# A two-helix minibinder against a BrnT family toxin

A tryptophan on a strand stands out in this otherwise mostly helical site, among small nonpolar side chains and a scattering of charges. The target is a BrnT family toxin from Acidobacteriaceae, possibly a single domain of it, and the binder has 85 residues.

Target sequence: MLVSSIAGVLNSAAANIYNVYTLRGQMNAVFLYHGQQFTWDLEKAATNLAKHGVAFEHACEVFFDPFVRIEDGGTDEEQREAAIGLTEDWNVLYVIHLMREGETIRIVSARIATAQERRRYEDE

Starting binder: SPNLSFDQEVPTKPEDFDQFLIDVTLLMTKVIIEIKKLLKMLEKGEGDKEEVEKDIEELADLLEELIEKSKEVMEKVKEAEAAAQ

Predicted complex (target, then binder):
């Protein structure tokens, strides 16, 4: 396999993933990363990737940043929290998530942190 | 070094199709992320070039296998749905 073929294989894989989501939307992923269980809606993961360029699998890395900042998302019926943290490839992400029974983390959305959010992370 | 593999055979029972598609899709996404990280390492001149290139090729081969299995199961889903009509 040639190096120029890598781009082709990557494009084919992305298209295939999208086709699975459109065929079978409303499926939930269960993903184990470093002994921590994560879950998410597969259709939401696809739209988040298209909109923000961030895969939820990549967002899981933030939870293993020893300097991750967890911000409380609200005081009412919202149980959402925001994680601001660094990925292994040096992106600072803003990850909305929920804590589920059994310490499972449900990822709701993920994106690159804004300049203000990055500053809060760096000022810690 | 990548620590990703896939040893599931394509399911034959319709009740197994959805879980297989979930498992394959999750792994394909993780493989794509790893390939992109390794490509970035090559661009920066980091790591052992030959080892990084080998890891990329192994992941690309895995990705091709996953695409083929995913397409096969999606075809089986379409066949099962047509037969149920």

Every structure and binding change here comes from computation, with nothing measured at the bench. Each trial makes several swaps in the best design so far, called the reference, so an outcome belongs to the whole set. Swapped residues are always the binder's.

At the start, the binder's first helix runs from the target's Arg24, past Ile17 and Trp40, toward His58. Its second follows the target's long helix from Ile6 to Arg24.

## The second helix and the charged rim

Were the binder in trial 1 to take on phenylalanine in place of Lys30 and tryptophan in place of Glu46, Glu64 and Met74, the predicted result would be a loss of binding. Positions 30 and 46 have no lasting contacts to lose, but Glu64 rests against the target's Val9, and Met74 against its Asn19, Val20 and Leu23. Rigid rings may fit these surfaces poorly, though the variant cannot be placed reliably enough to tell.

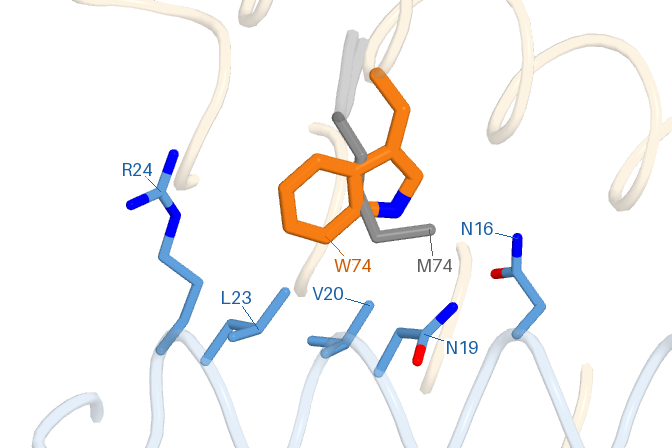
Tryptophan in place of Met74 near the target's Asn19, Val20 and Leu23, with the old side chain gray, the new one orange and target residues blue. Dashes in these pictures mark polar contacts in a single prediction; the description keeps to bonds found in a majority of the models.

Trial 2 puts isoleucine in place of Leu39, valine in place of Ile56, leucine in place of Asp61 and aspartate in place of Glu64. Set against the reference, this variant is predicted to bind about equally well. Val56 still meets the target's Ile6, while Asp64 only grazes its Val9. Positions 39 and 61 contribute little before or after, so this edge seems to tolerate modest changes. The reference stays.

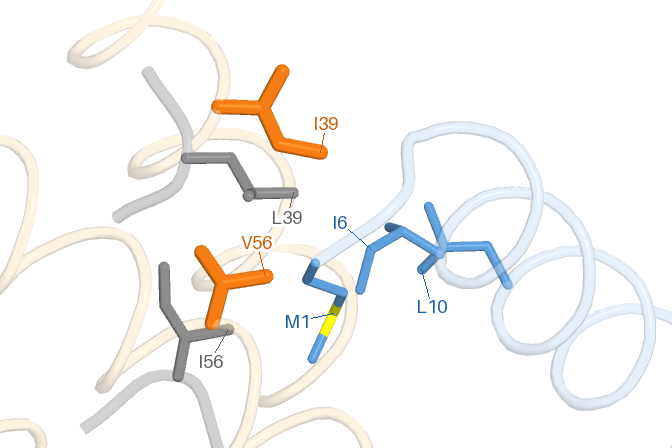
Valine in place of Ile56 and isoleucine in place of Leu39, with the target's Met1, Ile6 and Leu10.

With proline in place of Lys30, alanine in place of Lys37 and tyrosine in place of Glu57 in trial 3, predicted binding suffers. Alanine gives up the lysine's salt bridges to the target's Glu61 and Glu88, and the binder's Ile33 loses the target's Glu57 and His58. Neither the proline nor the tyrosine adds a contact. Proline lacks the backbone hydrogen a helix needs, so distortion may matter as much as lost charge.

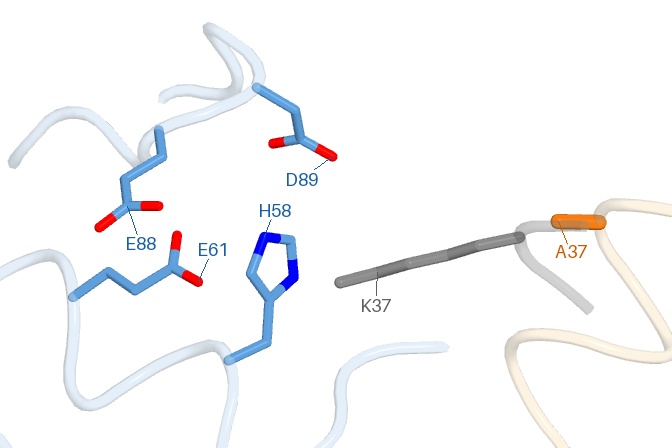
Alanine in place of Lys37, with the target's His58, Glu61, Glu88 and Asp89.

## The middle of the first helix

Were the binder in trial 4 to take on methionine in place of Thr29, leucine in place of Lys30, alanine in place of Ile33 and methionine in place of Ile67, the predicted result would be a large improvement in binding. Where Thr29 lies against the target's Glu57, Met29 reaches a nonpolar patch formed by its Ile17, Leu42, Ala45, Ala46 and Leu49. A long, flexible side chain plausibly suits that patch better than a short polar one.

Leu30 now meets the target's Glu57 and His58, which Ile33 used to cover, and the small Ala33 may let the helix settle closer. Met67 keeps the target's Ser12 and Ala13 and adds a backbone hydrogen bond with its Asn16. The binder's Lys37 loses its bridges to the target's Glu61 and Glu88, so those seem dispensable here. All four swaps carry forward as the new reference.

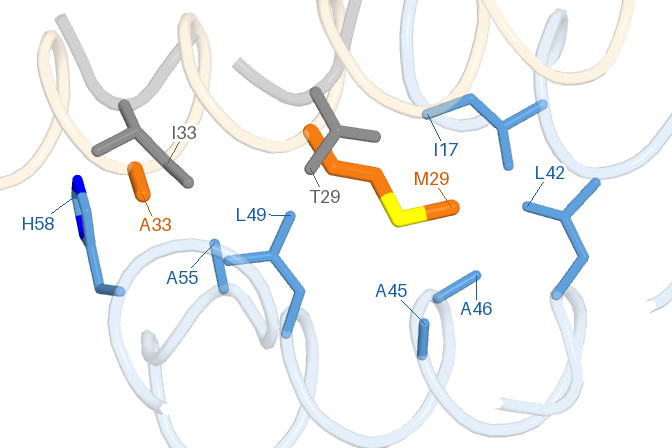
Methionine in place of Thr29 and alanine in place of Ile33, with the target's Ile17, Leu42, Ala45, Ala46, Leu49 and His58.

Trial 5 puts tyrosine in place of Leu21, proline in place of Ile22, tyrosine in place of Glu64 and glutamate in place of Lys78. This variant is predicted to be a far weaker binder than the reference. The original residues touch, in order, the target's Val20, its Met27 and Ala29, its Val9, and its Leu23. No dependable arrangement emerges, and a proline within the contacting helix is one likely cause.

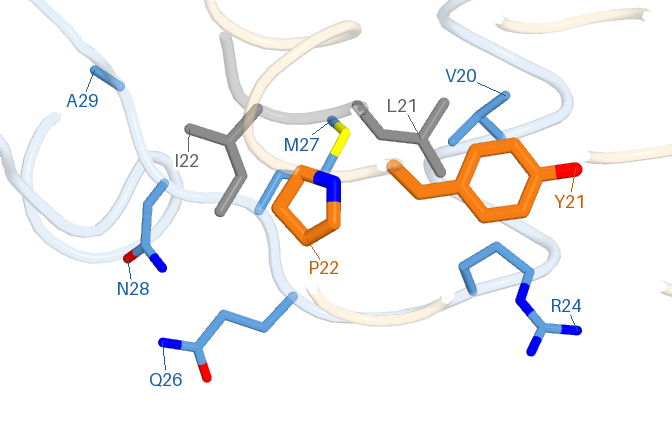
Proline in place of Ile22 and tyrosine in place of Leu21, with the target's Val20, Met27 and Ala29.

With valine in place of both Thr25 and Leu26 and glutamine in place of Met74 in trial 6, modelled binding declines. Val25 adds the target's Val20, while Val26 trades its Ala29 and Trp40 for Phe31. Gln74 keeps methionine's neighbours but brings a polar amide beside the target's Val20 and Leu23, which may be a cost. The contacts alone do not explain the decline.

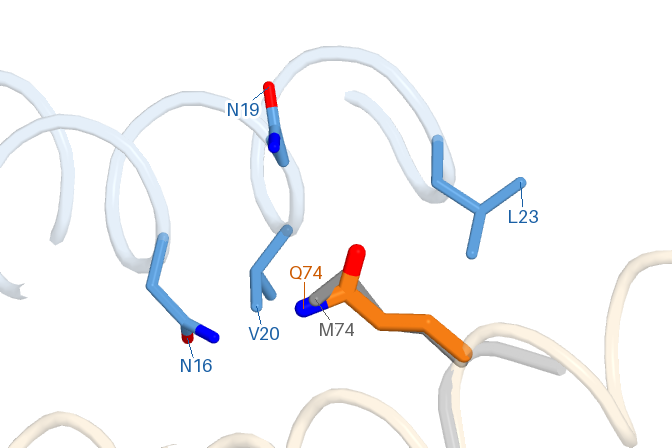
Glutamine in place of Met74, with the target's Asn16, Asn19, Val20 and Leu23.

Were the binder in trial 7 to take on arginine in place of Leu21, alanine in place of Ile32 and phenylalanine in place of Leu63, the expected result would be a large loss of binding. Ile32 spans the target's Leu10, Ala13 and Leu49, and alanine would probably leave a gap. Phenylalanine may crowd the target's Val9 and Ala13, and arginine brings charge to its Val20. The variant's position is too uncertain to confirm any of this.

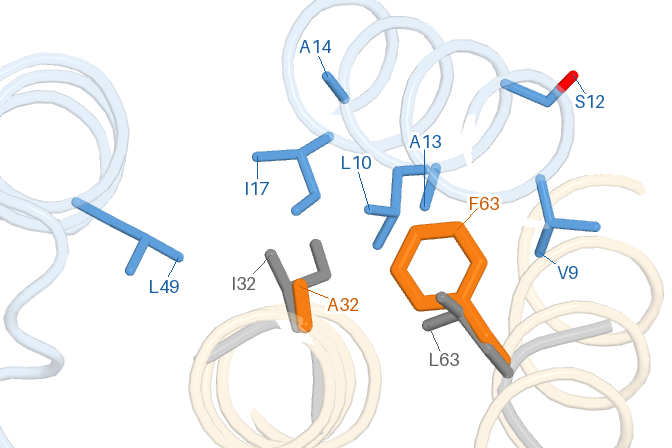
Alanine in place of Ile32 and phenylalanine in place of Leu63, laid onto the reference's pose near the target's Val9, Leu10, Ala13 and Leu49.

## The two ends of the interface

Trial 8 puts aspartate in place of both Lys36 and Glu53, and leucine in place of Ile56. The variant is predicted to be roughly equivalent to the reference, which stays. The short aspartates give up a faint contact with the target's Leu49 and a contact with its Leu2, respectively. Leu56 still meets the target's Ile6, suggesting again that several aliphatic shapes serve there.

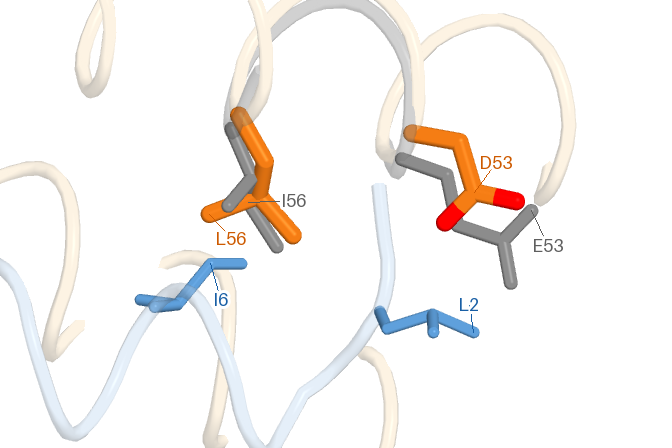
Leucine in place of Ile56 and aspartate in place of Glu53, with the target's Leu2 and Ile6.

With tryptophan in place of both Leu26 and Leu39 and valine in place of Leu42 in trial 9, predicted binding suffers. The binder's Trp39 reaches the target's Val3 and Ile6, while its Val42 makes no lasting contact. Trp26 hydrogen-bonds to the target's Glu57 and covers its Leu42, Ala45 and Ala46, as the binder's Met29 loses Ala45 and Leu49. The ring seems to compete with methionine for one patch, so new contacts need not be a net gain.

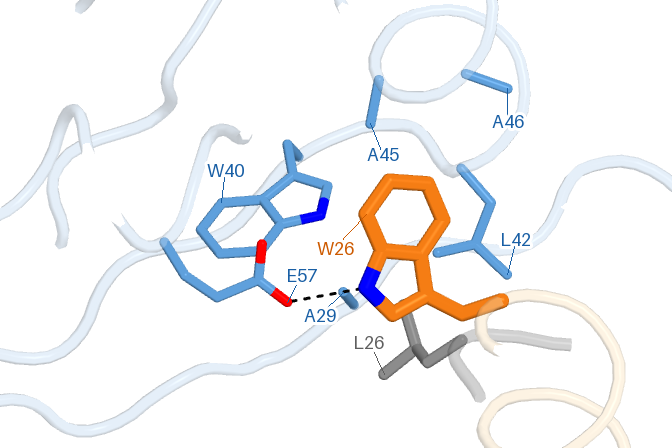
Tryptophan in place of Leu26, with the target's Trp40, Leu42, Ala45, Ala46 and Glu57.

Were the binder in trial 10 to take on tryptophan in place of Asp18, tyrosine in place of Ile22 and tryptophan in place of Ala33, the predicted result would be a large loss of binding. Trp18 lies against the target's Arg24 but cannot replace aspartate's salt bridge. Tyr22 and Trp33 find no lasting partners, and the binder's Thr25 and Leu26 lose contacts too. The added bulk may shift the helix out of position.

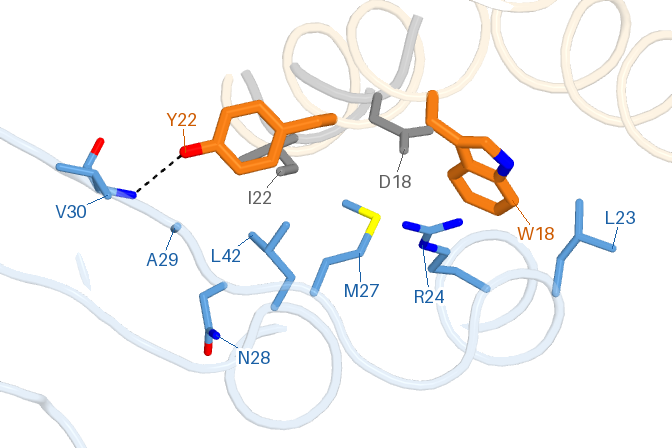
Tryptophan in place of Asp18 and tyrosine in place of Ile22, with the target's Leu23, Arg24, Met27 and Ala29.

## The nonpolar face

Trial 11 puts lysine in place of Leu26, arginine in place of Met28, asparagine in place of Met29 and tyrosine in place of Leu63. Against the reference, this variant is a far weaker binder in the prediction. Met28 normally lies over the target's Ala13, Asn16 and Ile17, and Met29 on the Leu49 patch. No credible complex forms, plausibly because polar groups must shed water here with few partners to compensate.

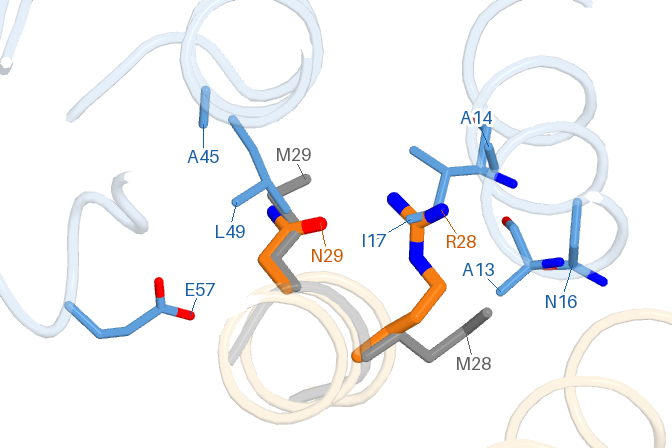
Asparagine in place of Met29 and arginine in place of Met28, laid onto the reference's pose near the target's Ala13, Ile17, Ala45 and Leu49.

With isoleucine in place of Leu26, lysine in place of Met28, asparagine in place of Leu30 and aspartate in place of Ile32 in trial 12, computed binding falls sharply. The variant's placement is unreliable. Judging from the old contacts, it would bury charges against the target's Ile17, Leu10 and Leu49, and offer less cover to its His58.

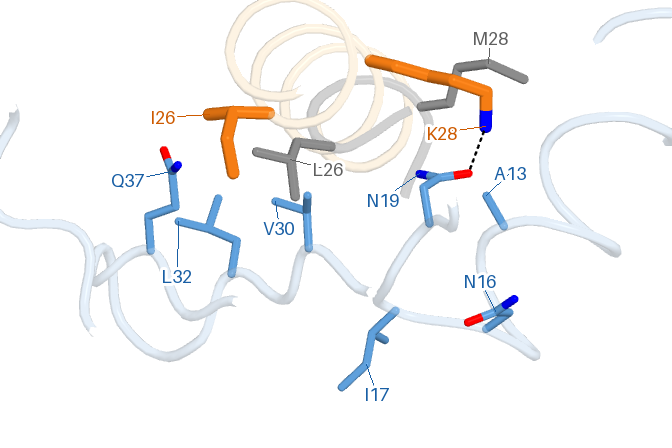
Isoleucine in place of Leu26 and lysine in place of Met28, with the target's Ala13, Asn16 and Ile17.

Were the binder in trial 13 to take on aspartate in place of Leu21, tyrosine in place of Ala33 and proline in place of Leu39, the predicted result would be a large loss of binding. Aspartate removes nonpolar cover from the target's Val20, tyrosine may crowd its Leu49 and His58, and proline can break the helix. With no trustworthy structure, these remain inferences.

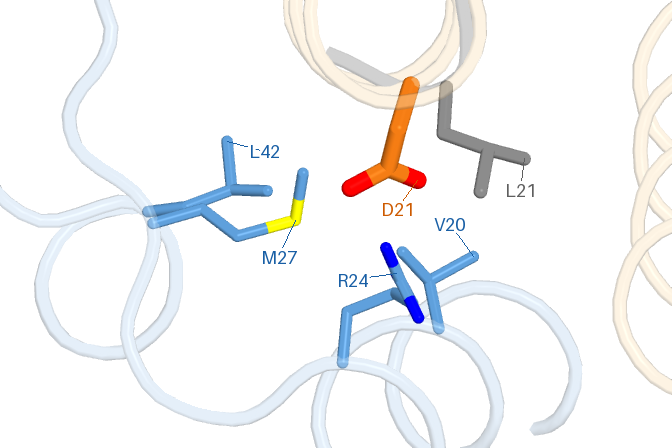
Aspartate in place of Leu21, laid onto the reference's pose near the target's Val20, Arg24 and Met27.

## Around the target's Ile17 and Trp40

Trial 14 puts valine in place of Thr25, arginine in place of Lys37 and tyrosine in place of Ile56. The variant is predicted to be a weaker binder than the reference. Val25 keeps the target's Ile17 but trades its Leu42 for Val20, and Tyr56 stays on its Ile6. Arg37, although still positive, loses lysine's salt bridge to the target's Asp89. The binder's Met67 also loses its hydrogen bond, so several small losses may add up.

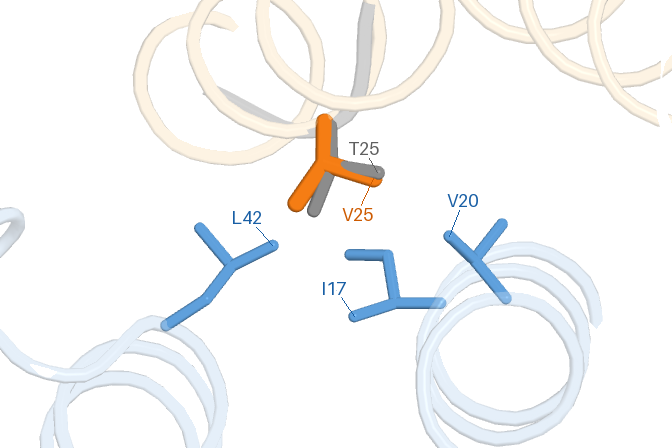
Valine in place of Thr25, with the target's Ile17, Val20 and Leu42.

With glutamate in place of Ile22, isoleucine in place of Leu26 and arginine in place of both Met29 and Leu39 in trial 15, predicted binding suffers badly. The variant finds no convincing position. Charges replace the nonpolar side chains facing the target's Met27, Leu49 and Ile6, a likelier cause than the conservative swap at 26.

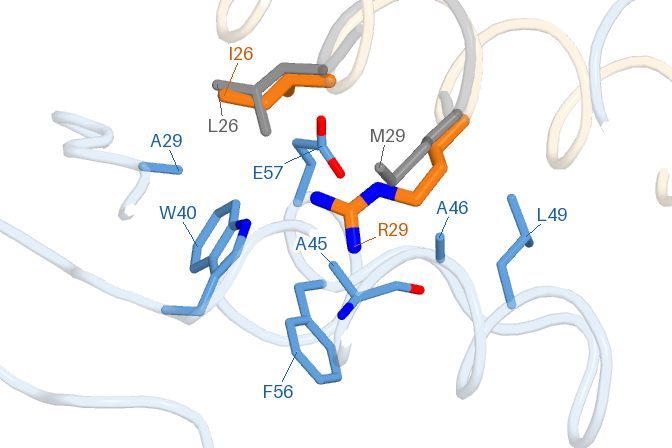
Arginine in place of Met29 and isoleucine in place of Leu26, laid onto the reference's pose near the target's Trp40, Ala45, Leu49 and Glu57.

Were the binder in trial 16 to take on isoleucine in place of Thr25, phenylalanine in place of Met28, tyrosine in place of Glu64 and histidine in place of Val77, the expected result would be a large loss of binding. The first two positions flank the target's Ile17, and the others face its Val9 and Leu23. Every swap adds bulk, so crowding is plausible, but the complex is too uncertain to locate a clash.

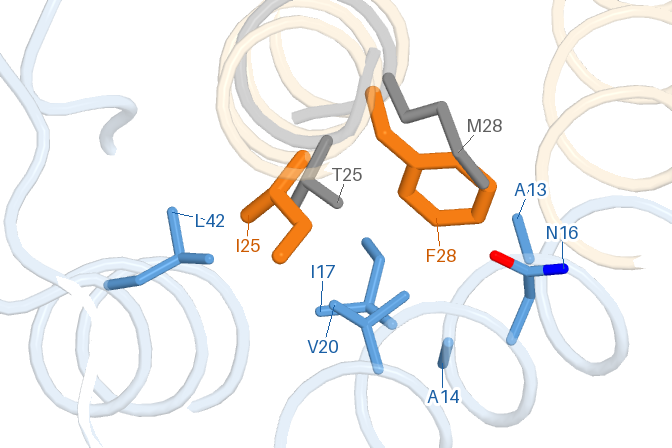
Phenylalanine in place of Met28 and isoleucine in place of Thr25, laid onto the reference's pose near the target's Ala13, Asn16, Ile17 and Val20.

Trial 17 puts proline in place of Val10, valine in place of Leu26 and valine in place of Ala60. Set against the reference, this variant is predicted to be a far stronger binder. Where alanine only brushes the target's Ile6 and Val9, Val60 sits against both and Met1, plausibly filling spare room. The binder's Glu34 gains a hydrogen bond to the target's His58, and its Lys36 and Leu39 settle against Leu10 and Ile6.

Pro10 lies in a loop without lasting target contact. Val26 keeps the target's Glu57 but leaves its Ala29 and Trp40. That swap also appears in trial 6, with the opposite outcome, so it cannot be credited alone. All three swaps carry forward.

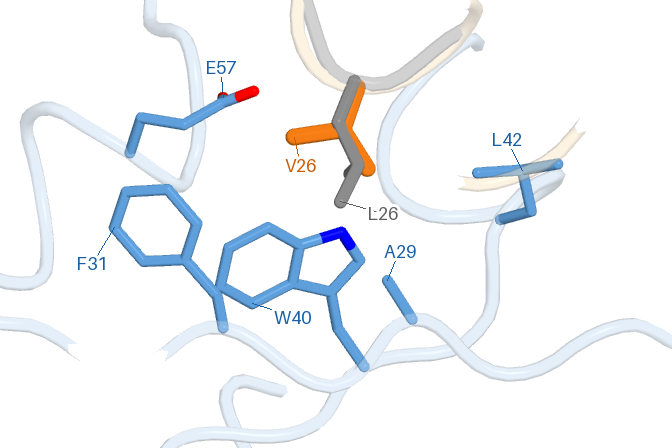
Valine in place of Leu26, with the target's Ala29, Phe31, Trp40, Leu42 and Glu57.

## The whole interface

The best design combines the swaps of trials 4 and 17. It is predicted to bind far better than the starting design, with a confidently modelled interface.

Final binder: SPNLSFDQEPPTKPEDFDQFLIDVTVLMMLVIAEIKKLLKMLEKGEGDKEEVEKDIEELVDLLEELMEKSKEVMEKVKEAEAAAQ

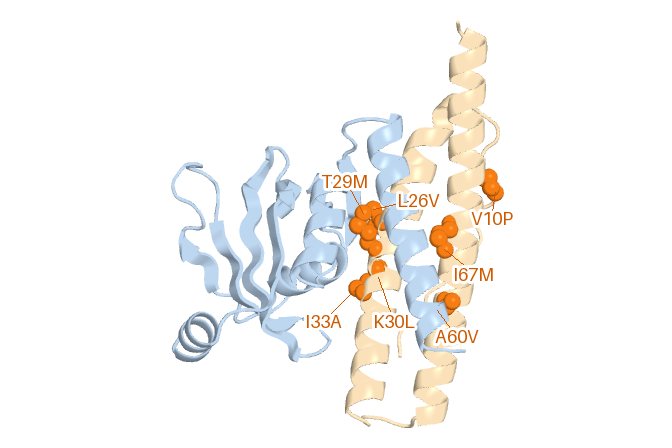
The final complex, with the target pale blue, the binder pale orange and side chains that differ from the start as orange spheres.

The predictions favor a continuous aliphatic face. On the binder's first helix, this means methionine at 29 for the target's patch from Leu42 to Leu49, methionine at 28 over Ile17, and isoleucine at 32 between Leu10 and Leu49. Leu21, Ile22 and Leu30 extend that face, with small residues at 25 and 33. On the second helix, Val60, Leu63, Met67 and Met74 follow the target's long helix, while position 56 accepts valine, leucine or isoleucine. Contact with the target's conspicuous Trp40 appears optional.

Polar partners are favored around this face: the binder's Asp18 and Glu81 with the target's Arg24, Ser70 with Asn16, Glu34 with His58, and Lys37 with Asp89. Although no swap is tested alone, the predictions argue against charges on the nonpolar face, large rings at its snug positions, and proline within the first helix.